Interviewer: The target is a DNA-directed DNA polymerase, with this sequence: MIKLAATDIETNGLYFDVNLFHCAWIVEPLTGKRFGFRPDQLKEYVEKLMTYDILIGHNVIDYDFPTIKKLCPGFECPAVFDTLVLSRMLEPDRPQGHSLKSWGVALGLLKGDYGEQEDAWDVFTEDMYVYCERDVDVTVLLYKHLCEKAGFDWQNPPSNTFKF

The starting minibinder is: MKMRYEQKFHREGRYVKFFVDIDDDRKRIVVEVEADGERRRREARLDLGESLSDQKADMAIDILAQM

Structure prediction before any mutation:
Amino acid sequence: MIKLAATDIETNGLYFDVNLFHCAWIVEPLTGKRFGFRPDQLKEYVEKLMTYDILIGHNVIDYDFPTIKKLCPGFECPAVFDTLVLSRMLEPDRPQGHSLKSWGVALGLLKGDYGEQEDAWDVFTEDMYVYCERDVDVTVLLYKHLCEKAGFDWQNPPSNTFKF
Amino acid sequence: MKMRYEQKFHREGRYVKFFVDIDDDRKRIVVEVEADGERRRREARLDLGESLSDQKADMAIDILAQM
């Protein structure tokens, strides 16, 4: 059985400015198990990530995994499945765009009047932790949707290499 | 930063393999697309201020359109 993890992080900035990990969540689509990681748990989070065969996330190739590598150089990234890349490739002219929020509304997990998270990133907040977990739930739904559209069984997706 | 990755999917009746090689130090991006036994690639300057997801997807779709 392929070991799958959907994941998302929150930090204090964009890749070039980032120097603090705030939180992360992992959801296993096959088991429903959920793991939350707080600011002092970066090492535990990275070690957990490396136990999976495929990591699933939205824009993780361009942000989350490079950021994790920057903050924790020992990170050896498993295979990846990036839902933003696939969204753009399968629906390039999507009128609602490709943001996780737009997909969350379309797939029925988020309300259409769902507000945006605050812009202040310099400190960890419980709201970040709550939003991070919910974003991973949206990511799991989007992953299954895109697998169906891409002609894959979501339980046995292709293994896509990713290297720094 | 340097990155290389791939993505596989079906699109419009074709099985597509998408490969990206990014060298941020040299501001270089290479996109390769393989479909129907044919493989093509494009090289470009990495766009400053544009999303990497936008540029690489646009390059891949443009390559597919010519295959």

Designer: All structures and effects on binding here are computational predictions, not measurements.

Interviewer: What does E6Q/H10T/R11V do in the binder's first strand?

Designer: It is predicted to be severely damaging. Originally, binder Glu6, His10 and Arg11 hydrogen-bond to the target backbone at Thr161, Ala150 and Met89, respectively. The variant cannot be placed reliably, and no single substitution can be blamed.

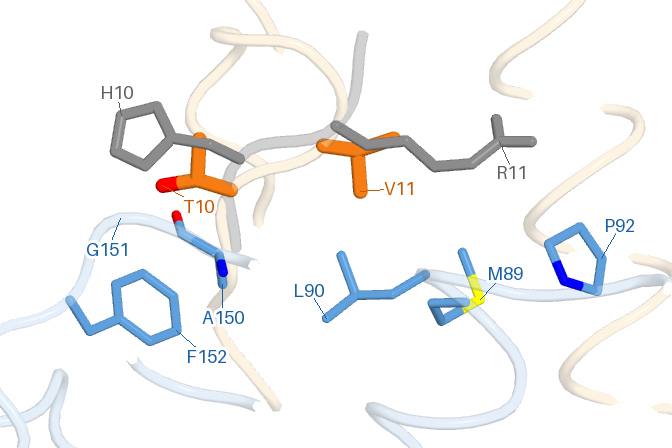
H10T/R11V near target Met89 and Ala150, with old side chains gray, new ones orange and target residues blue. The close-ups each come from a single predicted structure, whose polar contacts are dashed; the description keeps to bonds found in a majority of the models.

Interviewer: And Q7R/K8R/K56Q, spanning that strand and the helix?

Designer: The calculation strongly disfavors it. In the starting design, Gln7 rests on target Val85, Lys8 hydrogen-bonds to target Ser159 and Asn160, and Lys56 forms a salt bridge with target Asp62. No dependable arrangement emerges to show what replaces them.

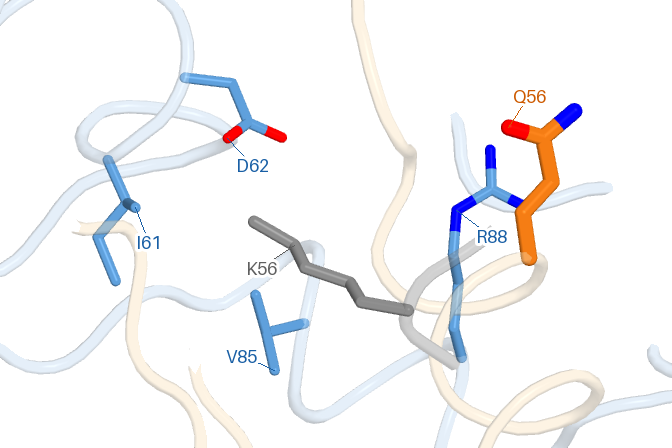
K56Q overlaid on the earlier pose, near target Ile61 and Asp62.

Interviewer: What about E6R alone?

Designer: The predicted effect is negative. Arginine keeps the backbone pairing with target Thr161, but loses glutamate's side-chain hydrogen bond there and its packing against target Asn160 and Thr161. The longer, positive side chain may fit this loop poorly.

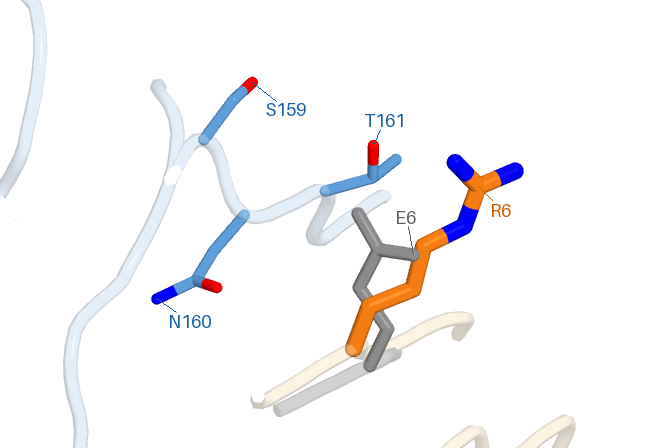
E6R beside target Ser159, Asn160 and Thr161.

Interviewer: How does R4T fare, in the same strand?

Designer: It outperforms the start in silico and becomes the template for subsequent substitutions. Backbone pairing with target Lys163 persists, while binder Met3 gains contact with target Ile61 and Phe164, and binder Tyr5 with target Val80. Threonine's preference for strands may steady this segment, and removing a positive charge near a lysine could also help.

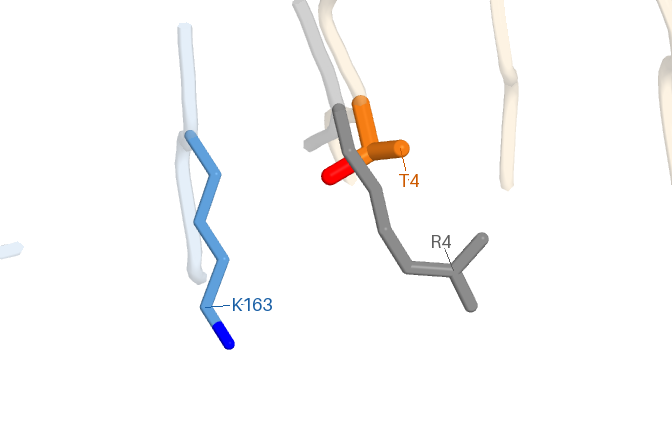
R4T beside target Lys163.

Interviewer: What does threonine do in E6T?

Designer: There it is predicted to be harmful. It hydrogen-bonds to both the backbone and side chain of target Thr161, but, like arginine, loses glutamate's packing on that loop. Binder Met3 also leaves target Ile61. An extra hydrogen bond apparently cannot replace glutamate's fit.

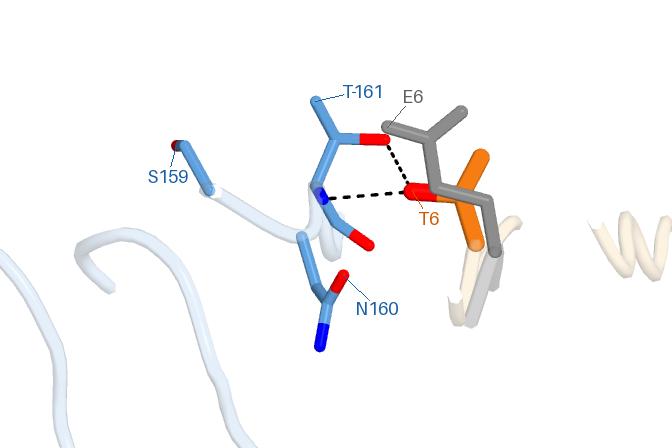
E6T beside target Asn160 and Thr161.

Interviewer: And F9M, further along the strand?

Designer: It underperforms by a wide margin in silico. Phenylalanine sits against target Leu86, Met89, Leu90 and Phe152; methionine keeps all but Leu90. Although binder Arg11 picks up that contact, binder Met3 and Tyr5 lose some packing. This hydrophobic patch probably prefers a broad, rigid ring to a flexible chain.

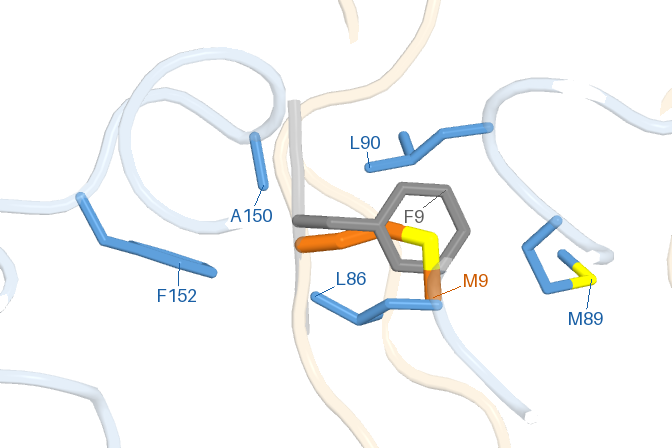
F9M among target Leu86, Met89, Leu90 and Phe152.

Interviewer: What happens with L52M in the helix?

Designer: The predicted effect is strongly negative, and the binder's placement becomes uncertain. Its Leu52 has no consistent target contact in this template, so the contacts do not explain the result.

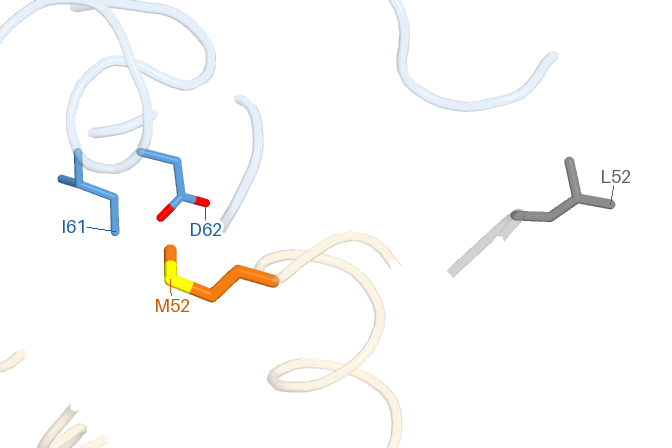
L52M overlaid on the earlier pose, near target Ile61 and Asp62.

Interviewer: How about F18V/D54K/I61L, in the second strand and helix?

Designer: This variant is favored by the calculation and becomes the template. Binder Val18 keeps phenylalanine's contact with target Met89 but not Val85. Binder Lys54 packs against target Arg88 where aspartate made a salt bridge, and binder Ser53 gains a hydrogen bond to that arginine. Binder Leu61 covers target Met89 and Pro92, as isoleucine did. The salt bridge seems dispensable, but no substitution can take sole credit.

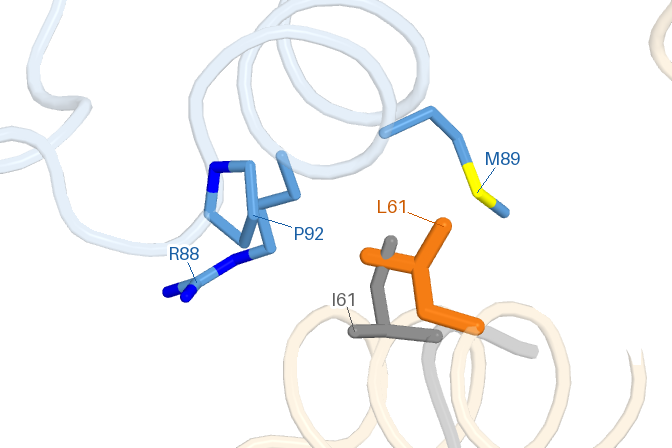
I61L near target Arg88, Met89 and Pro92.

Interviewer: And K56I, also in the helix?

Designer: It is predicted to be advantageous and is carried forward. The salt bridge to target Asp62 disappears, and isoleucine only grazes target Ile61 and Met89. However, binder Tyr5 gains a hydrogen bond to the target's Asp82 backbone and packing on Asn160, while binder Ser53 reaches target Val85. The benefit may be indirect, through better seating of these residues.

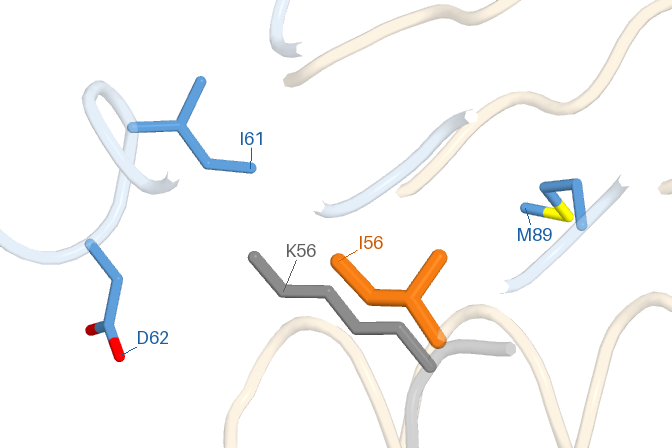
K56I near target Ile61, Asp62 and Met89.

Interviewer: What comes of Y5D/H10Y/V18Y in the strands?

Designer: It is predicted to be very harmful. Aspartate loses Tyr5's contacts, including target Ile61, Val80, Val85 and Phe162. Position 10 moves from target Ala150 to Lys149, and binder Tyr18 adds target Val85 and Asn160. The binder shifts, losing its backbone pairing with target Lys163. Putting a charge by a hydrophobic patch is a plausible cause, though it is not isolated.

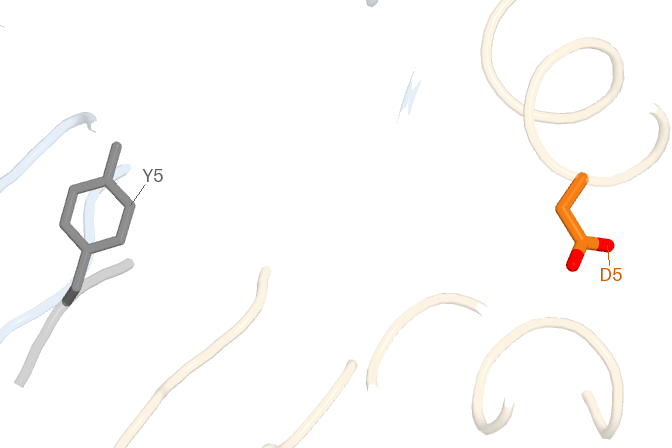
Y5D with the old binder overlaid on the new pose and no target residue close enough to draw.

Interviewer: What about D24R, in a binder loop?

Designer: It is predicted to be tolerated, with essentially no change, so the template keeps Asp24. Aspartate has no stable target partner, whereas arginine forms a salt bridge with target Asp62. Such pairs may add little where water competes for both charges.

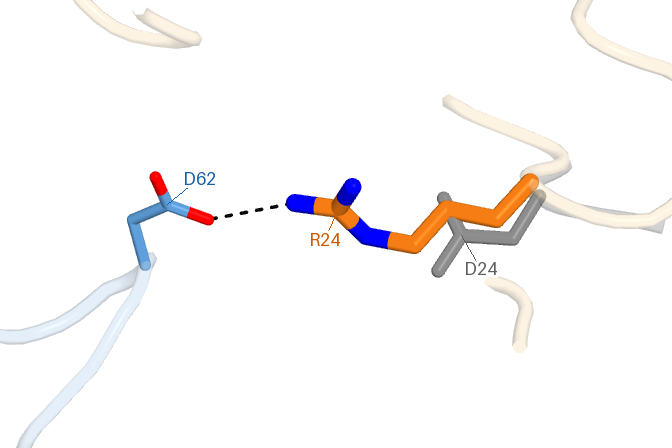
D24R beside target Asp62.

Interviewer: Back in the helix, how does A57L do?

Designer: It underperforms the template in silico. Leucine retains alanine's contacts with target Arg88 and Met89 and reaches Pro92, but binder Leu61 loses target Met89. The added bulk may crowd out its neighbor a helical turn away.

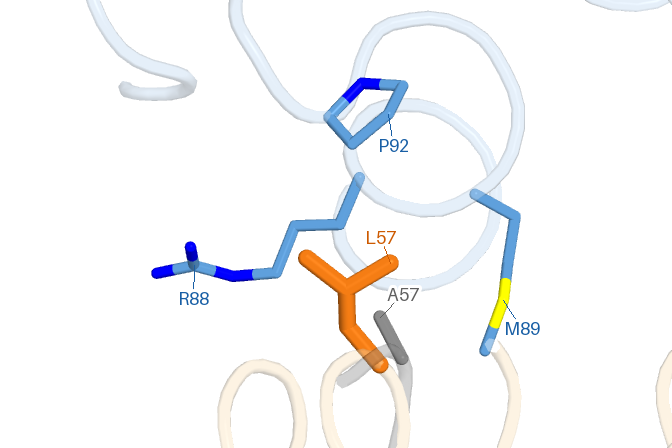
A57L near target Arg88, Met89 and Pro92.

Interviewer: And Q7Y in the first strand?

Designer: The calculation disfavors it. Tyrosine keeps glutamine's contacts with target Val85 and Leu86, adds Asp82 and Met89, and hydrogen-bonds to the Asp82 backbone. Yet binder Tyr5, Glu6 and His10 lose packing on target Asn160, Thr161 and Ala150, respectively. Accommodating the ring seems to cost the rest of the strand its fit.

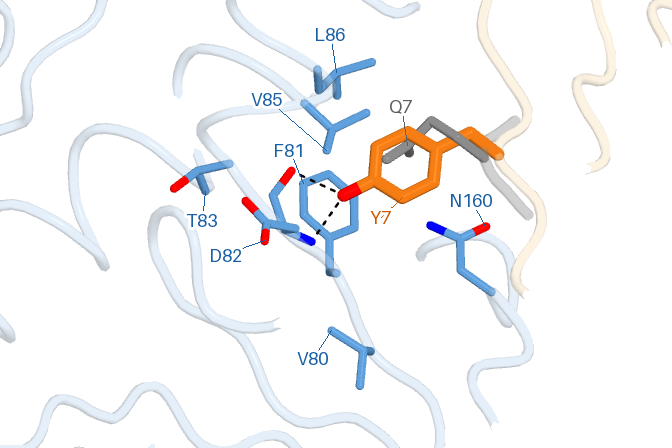
Q7Y near target Asp82, Val85 and Leu86.

Interviewer: What is the result for R11F/A57Y/L61D?

Designer: The predicted effect is heavily negative, with no trustworthy placement. In the template, Arg11 hydrogen-bonds to the target's Met89 backbone, while Ala57 and Leu61 pack against that same residue. Losing the donor, adding bulk or charging a nonpolar contact could each contribute.

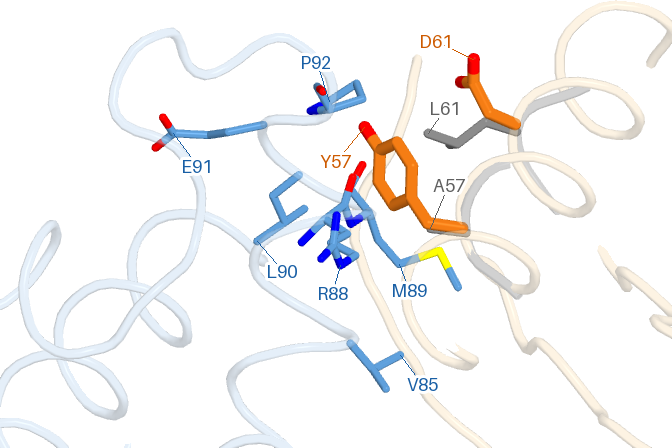
A57Y/L61D overlaid on the earlier pose, near target Arg88, Met89 and Pro92.

Interviewer: And K54R/A57V/L61K, all in the helix?

Designer: This variant greatly underperforms in silico. Binder Arg54 brings positive charge close to target Arg88, where lysine packed. Valine preserves alanine's contacts, but binder Lys61 loses target Met89 and only brushes Pro92. Repulsion and lost hydrophobic packing are plausible causes, though their shares cannot be separated.

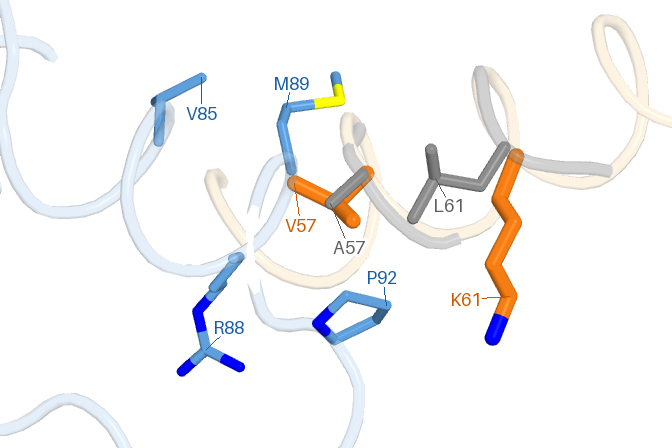
A57V/L61K near target Arg88, Met89 and Pro92.

Interviewer: How does Y5E/K54D/L61I compare?

Designer: It is predicted to be highly damaging, and no reliable complex emerges. Positions 54 and 61 return to their starting residues, which previously engaged target Arg88, Met89 and Pro92. That casts suspicion on replacing Tyr5's well-packed ring with a charge, without proving it responsible.

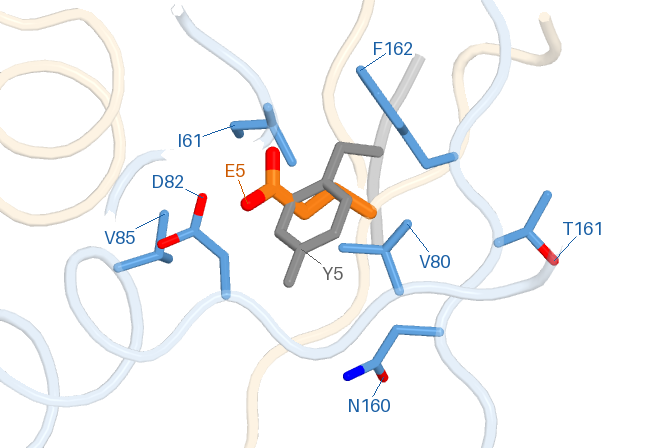
Y5E overlaid on the earlier pose, near target Ile61, Val80, Val85 and Phe162.

Interviewer: Which design comes out best overall?

Designer: The one carrying R4T/F18V/D54K/K56I/I61L. It far outperforms the start in silico and has a confidently predicted interface. Its sequence is: MKMTYEQKFHREGRYVKVFVDIDDDRKRIVVEVEADGERRRREARLDLGESLSKQIADMALDILAQM

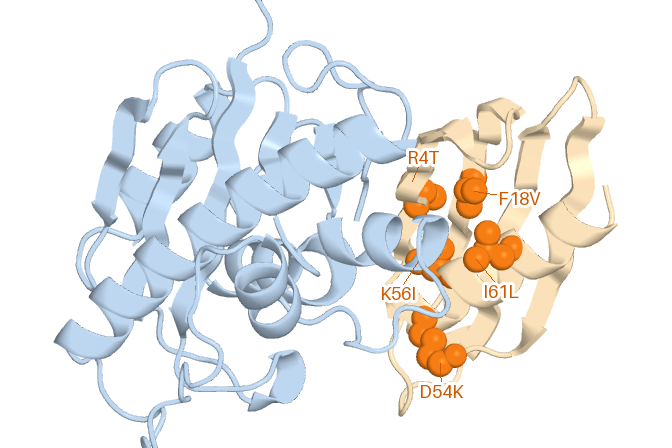
The final complex, with the target pale blue, the binder pale orange and side chains that differ from the start as orange spheres.

Interviewer: What does this target want from a binder?

Designer: The predictions favor a first strand that pairs with the target backbone at Lys163, Thr161 and Ala150, anchored by aromatic rings: binder Tyr5 against target Ile61, Val80, Val85 and Phe162, and binder Phe9 against target Leu86, Met89, Leu90 and Phe152. Along that strand, they prefer threonine at 4, glutamate at 6 and glutamine at 7.

On the binder helix, they favor isoleucine over lysine at 56, a small alanine at 57 against target Arg88 and Met89, and a nonpolar residue such as leucine at 61 over target Met89 and Pro92. Salt bridges appear less valuable than this packing. The predictions argue against extra bulk at binder positions 7 and 57, methionine at 9 or 52 and, judging only from combined substitutions, charge at 5 or 61.